# Nanobody mutations against a Coriobacteriia response regulator

The target is a response regulator transcription factor from Coriobacteriia, or possibly one domain of it.

Target sequence: MPHRGAYYGLTEREIDVMHLFATGRTAARVREELVISAGTVNTHALHIYQKMDVHSRQELIEKVAAADLDAMVR

Starting nanobody binder, numbered sequentially along the chain: QVQLVESGGGLVQAGGSLRLSCAASGRTDSILSVGWFRQAPGKEREFVAVVHWITGITDYAHSVKGRFTISRDNAKNTVYLQMNSLKPEDTAVYYCAVRTYGLGPRISIYWGQGTQVTVSS

Predicted structure:
Amino acid sequence: MPHRGAYYGLTEREIDVMHLFATGRTAARVREELVISAGTVNTHALHIYQKMDVHSRQELIEKVAAADLDAMVR
Amino acid sequence: QVQLVESGGGLVQAGGSLRLSCAASGRTDSILSVGWFRQAPGKEREFVAVVHWITGITDYAHSVKGRFTISRDNAKNTVYLQMNSLKPEDTAVYYCAVRTYGLGPRISIYWGQGTQVTVSS
């Protein structure tokens, strides 16, 4: 799974945002944890969605879950 | 850093049941998934079951499907493995493992000490 963000061409910050969402953080919590603006979180989310070919936060969560389970099994 | 403590192992007759527990403590706010693995004497460690923490989605090794059930209690940071219809070939040390996420970004795996399960014929 450490390879998932790099697999999609995500930046390290985008990988952080992706996993924070995938572990249940709200955008407000992501802003606090990363010390960035709401606009910046939104921009990261849009880039993540584009790079991972997902269309919602829920779809992102499901895609990350599937990859994580596969990594554990492997 | 996460600490894992397994419990519930023991000696049981074939056809019997056991329930294993894995209690997680420490940095538990970024758990991705928790799984059970086992290692029999002279064999390599093998996957048994996994549950994804947020979604509850599960997966199982073919050899245990239909007999073992993994479940979680997020409030107690505890994962269970219900083992039914036990067979002598299920004899092994059972290990709990947790995958966690850390910023920068870091995926870590933490292992418990293991609990012995012995199934006599």
């Amino acid at each position: 799974m450490p390879h998932r963000g790099a697999y999609y061409g995500l930046t390290e910050r985008e990988i952080d945002v992706m996993h924070l969402f995938a572990t249940g953080r709200t955008a407000a919590r992501v802003r606090e944890e990363l010390v960035i603006s709401a606009g910046t979180v939104n921009t990261h989310a849009l880039h993540i969605y584009q790079k991972m070919d997902v269309h919602s936060r829920q779809e992102l969560i499901e895609k990350v879950a599937a990859a994580d389970l596969d990594a554990m099994v492997r | 850093q996460v600490q894992l403590v397994e419990s519930g192992g023991g000696l049981v007759q074939a056809g019997g049941s056991l329930r294993l527990s894995c209690a997680a403590s420490g940095r538990t706010d970024s758990i991705l998934s928790v799984g059970w693995f086992r290692q029999a004497p002279g064999k390599e460690r093998e996957f048994v079951a996994v549950v994804h923490w947020i979604t509850g989605i599960t997966d199982y090794a073919h050899s245990v499907k239909g007999r073992f059930t993994i479940s979680r209690d997020n409030a107690k940071n505890t994962v269970y493995l219900q083992m039914n219809s036990l067979k002598p070939e299920d004899t092994a040390v059972y290990y709990c493992a947790v995958r966690t996420y850390g910023l920068g970004p870091r995926i870590s795996i933490y292992w418990g000490q293991g609990t012995q399960v012995t199934v006599s014929s």

All structures and effects described here are computed rather than measured, and may not reflect real binding.

## 1. H52Y and I57W

The predicted interaction of the H52Y/I57W variant is far weaker than that of the starting binder, which remains the working design. In the binder's CDR2, H52 lies against target A65 and L69, and I57 against L69. The candidate has no reliable pose, so its contacts are unknown, but two larger rings may overcrowd this helical surface.

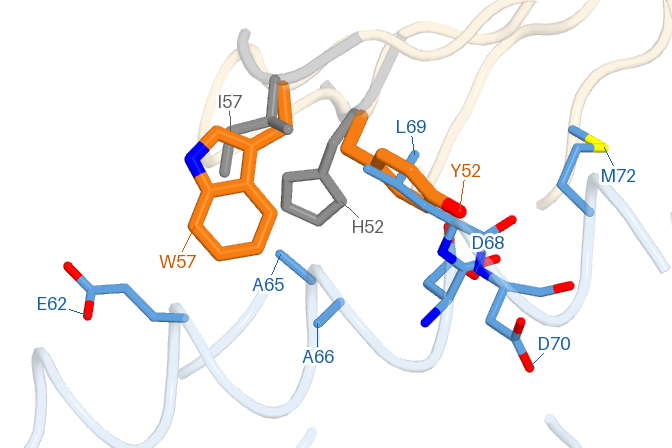
H52Y and I57W overlaid on the earlier pose near target A65 and L69, with old side chains gray, new ones orange and target residues blue. Here and below, any dashes link polar atoms that lie close in one sampled model; the text follows the consensus of the predictions, so the two can differ.

## 2. S30D and P105A

Variant S30D/P105A shows essentially no change in predicted affinity and is not retained. In CDR1, D30 replaces serine's hydrogen bond to target R25 with a salt bridge and also hydrogen-bonds to target H19. However, binder D29 loses its own bonds to R25, so the new charge may merely take over an existing role. In CDR3, A105 keeps proline's contacts with target E12 and I15 and adds a backbone hydrogen bond to D16.

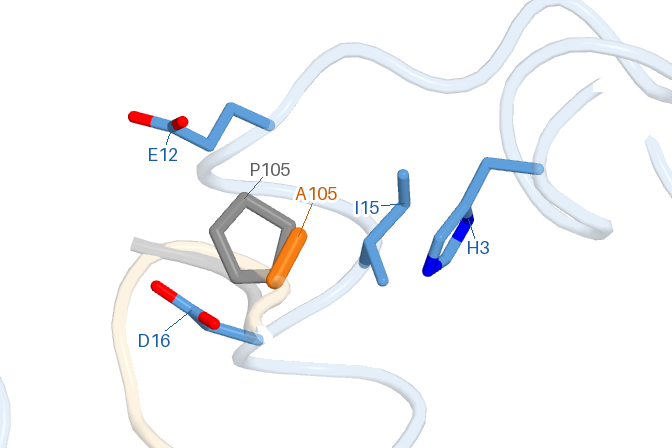
P105A beside target E12, I15 and D16.

## 3. D29Y and G102T

With D29Y and G102T, the binder is expected to bind far less tightly, and both are discarded. Tyrosine cannot reproduce the salt bridge between binder D29 and target R25, while threonine restricts the CDR3 backbone where glycine only grazes target D16. Either could matter, as the model cannot place this candidate with confidence.

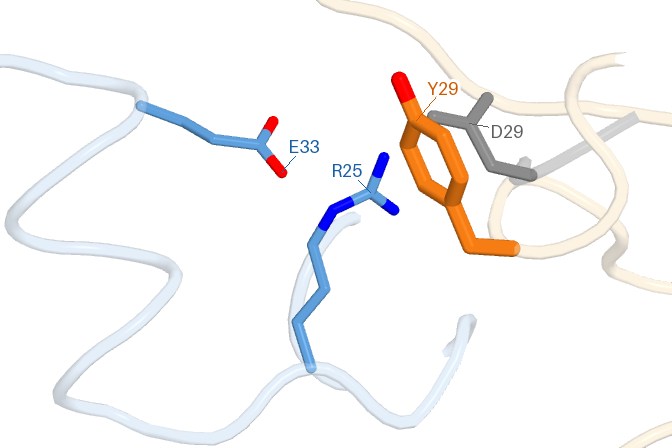
D29Y near target R25 and E33.

## 4. D29E, G35D, G104Q and P105I

The combination of D29E, G35D, G104Q and P105I seems to hurt predicted binding severely and is dropped. E29 keeps the charge that pairs with target R25 but lengthens its reach, and D35 introduces a charge near hydrophobic target M72. The other mutations alter the CDR3 segment that hydrogen-bonds to target D16 and covers E12 and I15. No dependable pose emerges to distinguish these possible causes.

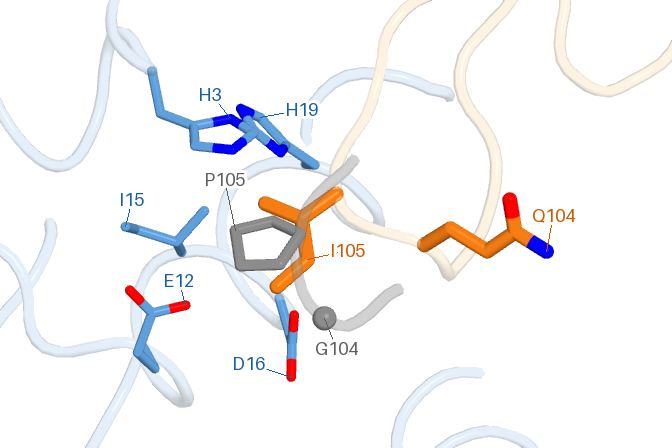
P105I and G104Q near target E12, I15 and D16.

## 5. Y101F and P105A

Swapped into the working design, Y101F and P105A boost predicted binding, and both are carried forward. Without its hydroxyl, binder residue 101 gives up its hydrogen bonds to target D16, but the ring stays against H19 and L20 and now reaches T23. Binder A105 again bonds to target D16 through its backbone, plausibly because alanine has the amide hydrogen that proline lacks. Binder S30 loses its hydrogen bond to target R25.

Since P105A also appears in the neutral candidate 2, the gain may come from phenylalanine or from the pairing.

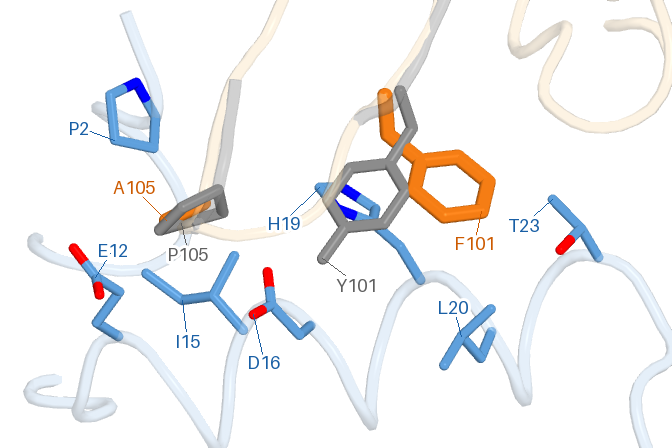
Y101F and P105A with target I15, D16, H19, L20 and T23.

## 6. W53R, F101Y and I107V

The modelled interaction of the W53R/F101Y/I107V variant loses strength against the working design, which stands. Y101 recovers its hydrogen bonds to target D16 but leaves T23. In CDR2, where W53 has no stable contact, R53 bonds to the target's T23 backbone but brings a positive charge close to R25. V107, like isoleucine, only skims the target. Charge repulsion or the restored tyrosine could account for the loss, despite the added hydrogen bonds.

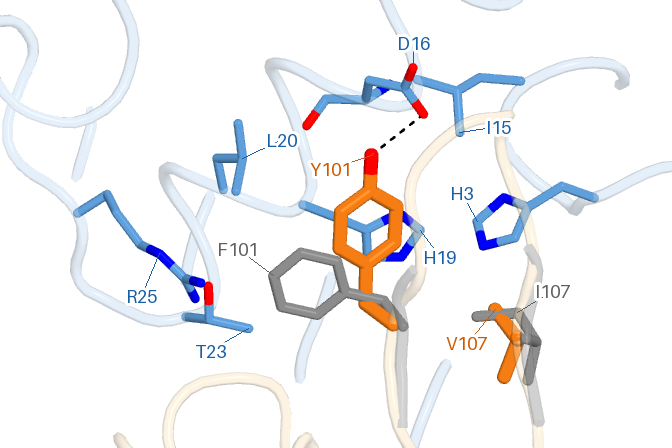
F101Y and I107V near target H3, D16, H19 and L20.

## 7. I54F and I107V

Variant I54F/I107V has about the same predicted affinity as the working design and is not adopted. In the binder's CDR2, I54 contacts target T23, whereas the larger F54 also covers G24 and I61. Binder residue 107 remains peripheral. The wider footprint brings no evident benefit in this pairing, a result the contacts do not explain.

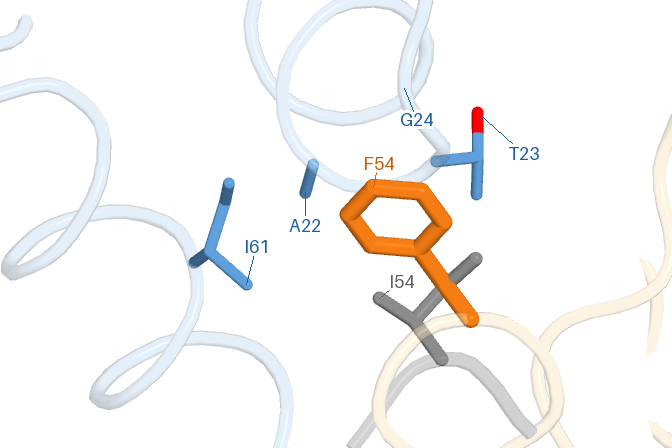
I54F beside target T23, G24 and I61.

## 8. V34M and H52F

With V34M and H52F, binding is expected to be much weaker, and neither is kept. Binder V34 lies at the margin of target M72, and H52 sits against the helix bearing A65 and L69. The candidate's pose is unresolved. As in candidate 1, a larger aromatic at 52 may fit poorly, although the longer methionine could also be responsible.

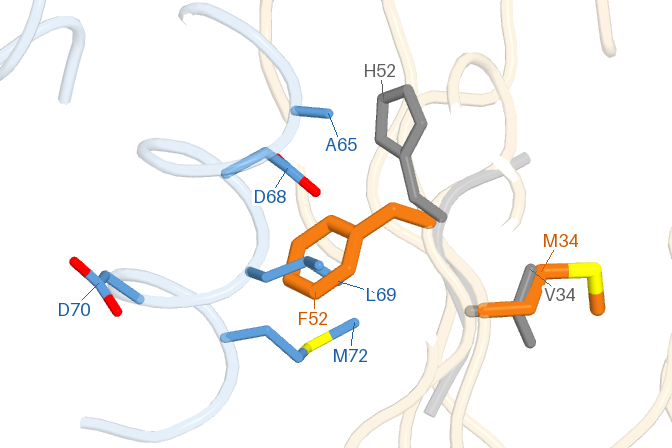
H52F and V34M overlaid on the earlier pose near target A65, L69 and M72.

## 9. L32F and R99Y

The L32F/R99Y change seems to do considerable harm to predicted binding, leaving the working design as it is. Binder L32 rests against target D68, while R99 in CDR3 forms a salt bridge with that aspartate and contacts M72. The mutations remove the positive charge and add rings nearby, either of which might explain why no credible pose is found.

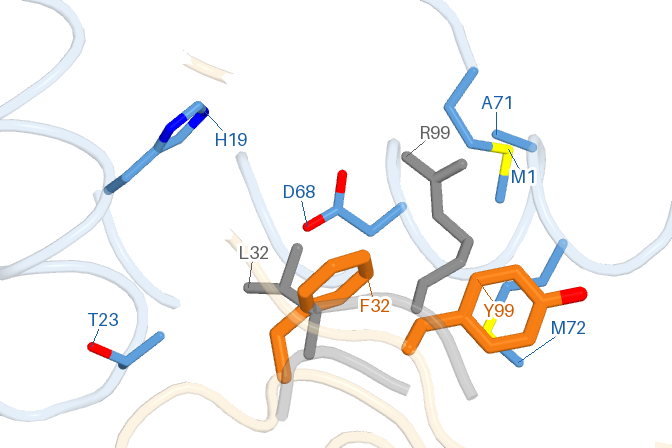
R99Y and L32F near target H19, D68 and M72.

## 10. S33H, T55V, R99V and I107M

Introduced together, S33H, T55V, R99V and I107M greatly impair predicted binding and are set aside. Binder T55 and I107 have only glancing contacts, but S33 hydrogen-bonds to target D68 and R99 pairs with its charge. Disturbing these partners of D68 is a plausible cause, though the pose is too uncertain to confirm it.

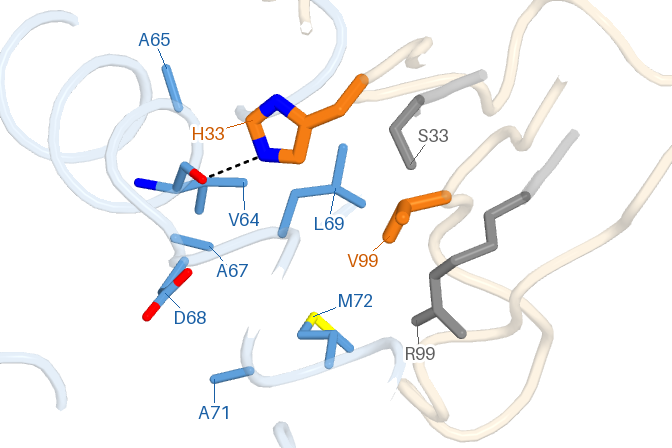
S33H and R99V near target D68, L69 and M72.

## 11. L32N and L103N

The predicted interaction of the L32N/L103N variant falls far below that of the working design, so both leucines stay. Binder L32 contacts target D68, and L103 lies against target D16 and L34. Asparagine is similar in size but polar, so the loss may reflect a need for nonpolar surface at one or both sites. No reliable pose is available to check this.

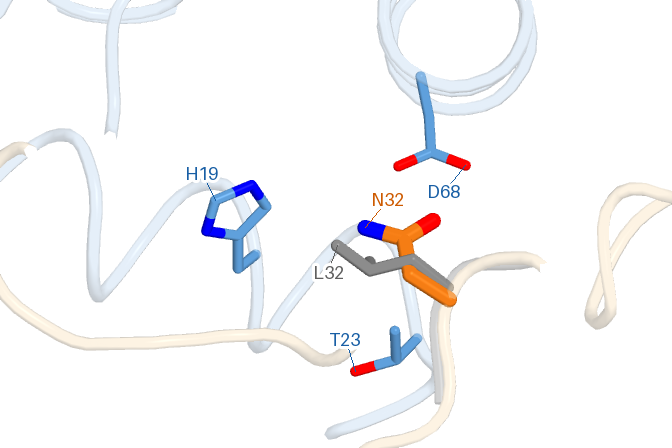
L32N overlaid on the earlier pose near target H19, T23 and D68.

## 12. S30N, S33T and I54F

Variant S30N/S33T/I54F shows a gain in predicted affinity and becomes the working design. In CDR1, T33 trades serine's hydrogen bond to target D68 for close contact with D68, L69 and M72, as suits its extra methyl group. F54 again spans target T23, G24 and I61. N30 has no lasting contact where serine brushed target R25, and binder R27 now approaches that like charge.

Because I54F accompanies no gain in candidate 7, threonine is a plausible contributor, although its effect is not isolated.

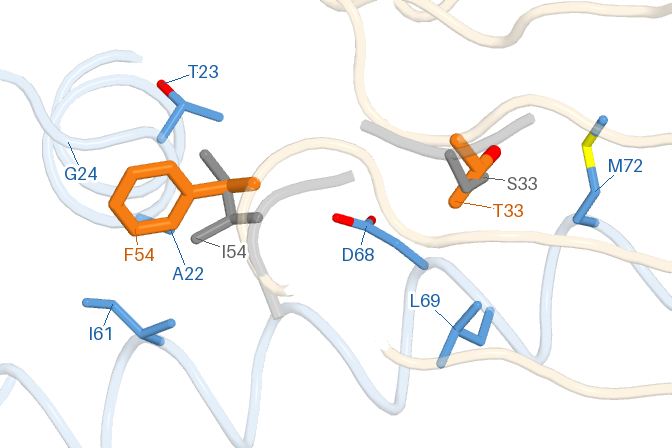
I54F and S33T with target T23, G24, I61, D68, L69 and M72.

## 13. D29Y, T33K and H52W

With D29Y, T33K and H52W, the binder is expected to hold the target far less tightly, and the candidate is discarded. Y29 forfeits the salt bridge to target R25. Binder T33 and H52 both sit against target D68 and L69, where lysine and tryptophan would need much more room. Lost charge pairing and crowding are both possible, but the pose is undetermined.

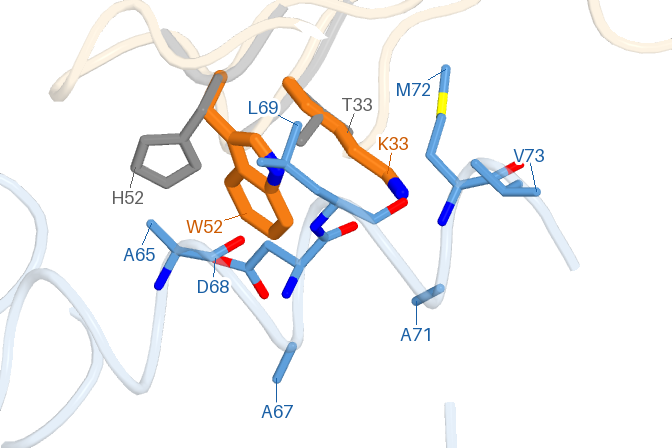
H52W and T33K overlaid on the earlier pose near target A65, D68, L69 and M72.

## 14. F54Y, F101I and G104F

The F54Y/F101I/G104F change seems to weaken predicted binding sharply and is not kept. Y54 preserves phenylalanine's contacts, but I101 retains target H19 while losing L20 and T23. F104 lacks glycine's backbone hydrogen bond to target D16. Nearby, binder L103 loses target D16 and L34, and binder A105 loses target E12. This suggests that CDR3 no longer seats properly, and that a new salt bridge from binder D29 to target R29 cannot compensate.

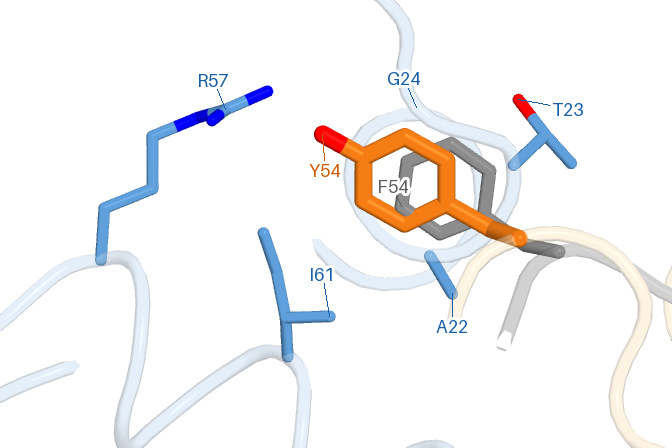
F54Y beside target T23, G24 and I61.

## 15. V50S, D59E and G102P

Placed in the working design, V50S, D59E and G102P strongly impair predicted binding, and none is retained. Serine removes nonpolar surface from the binder's CDR2, where V50 meets target L69 and M72, and proline constrains CDR3 near target D16. D59E is a conservative mutation at the fringe of target V73. The valine and glycine replacements look likelier causes, but there is no trustworthy pose.

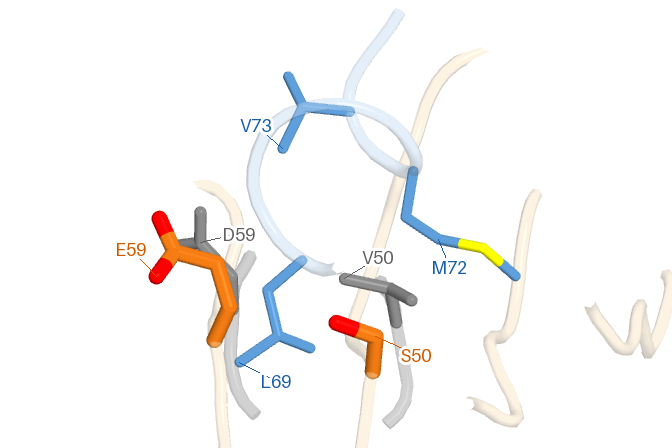
V50S and D59E near target L69, M72 and V73.

## 16. H52D, I57M, G102L and I109L

The modelled interaction of the H52D/I57M/G102L/I109L variant gains strength, making it the working design. Flexible M57 extends isoleucine's contact with target L69 to A65 and A66, and binder T55 now settles against A65. The smaller D52 keeps target A65 but loses contact with D68 and L69, and its charge lies unfavorably near D68. Binder L32 also leaves target D68, and binder T33 leaves L69. L102 only grazes target D16, and L109 makes no stable contact.

A closer CDR2 fit along the helix may outweigh the repulsion, though no single mutation can be credited.

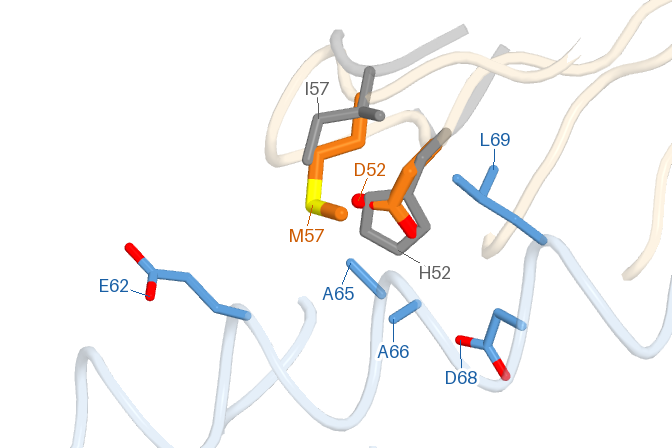
H52D and I57M beside target A65, A66, D68 and L69.

## 17. L32I and V34I

Variant L32I/V34I shows a large loss in predicted affinity and is not adopted. Binder L32 now rests on target H19, and V34 lies at the edge of target M72. Both mutations are conservative, and without a dependable pose the contacts offer no explanation. Altered branching or added bulk may disturb CDR1.

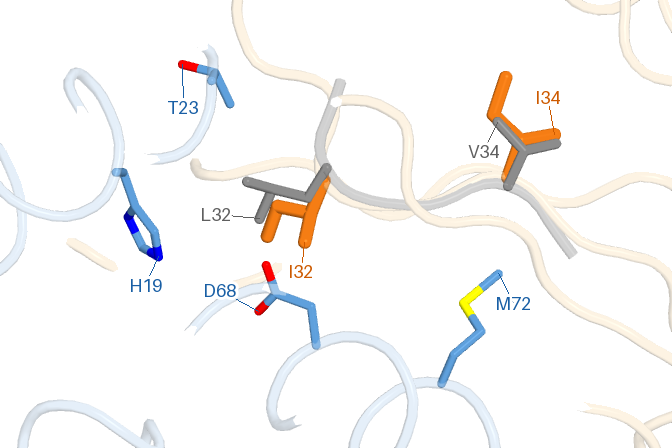
L32I and V34I overlaid on the earlier pose near target H19, T23, D68 and M72.

## What the predictions favor

The best design is candidate 16, which carries S30N, S33T, H52D, I54F, I57M, Y101F, G102L, P105A and I109L. It has a confidently modelled interface and is predicted to bind far better than the starting nanobody.

Final sequence: QVQLVESGGGLVQAGGSLRLSCAASGRTDNILTVGWFRQAPGKEREFVAVVDWFTGMTDYAHSVKGRFTISRDNAKNTVYLQMNSLKPEDTAVYYCAVRTFLLGARISLYWGQGTQVTVSS

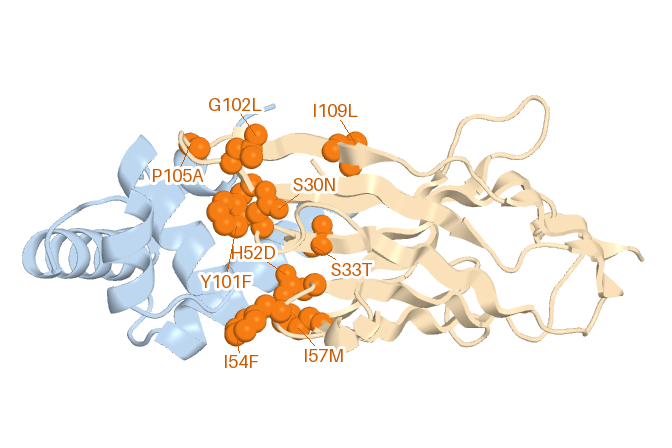
The whole final complex, with the target pale blue, the binder pale orange and side chains that differ from the start as orange spheres.

The predictions favor largely nonpolar coverage of two helical surfaces, with a few polar anchors. On the surface spanning target E12 to T23, binder F101 covers H19, L20 and T23, and binder L32 also meets H19. Binder L103 reaches target D16 and L34, while small G104 and A105 offer backbone hydrogen bonds to D16. At the adjoining target loop, binder D29 supplies a negative charge for R25, and the ring of binder F54 spans T23, G24 and I61.

Along target A65 to V73, the predictions favor compact binder residues at 33 and 52, a flexible hydrophobic methionine at 57, and nonpolar support from V50 and framework F37 and F47. Binder R99 also appears worth keeping, although in the final model it contacts target M72 without its earlier salt bridge.

Because every candidate combines mutations, the cautions are inferences. The predictions disfavor larger aromatics at binder position 52, tyrosine at 29, bulk at 33, 34 or 104, polar replacements for V50 or L103, and any of the tested replacements for L32, R99 or F101.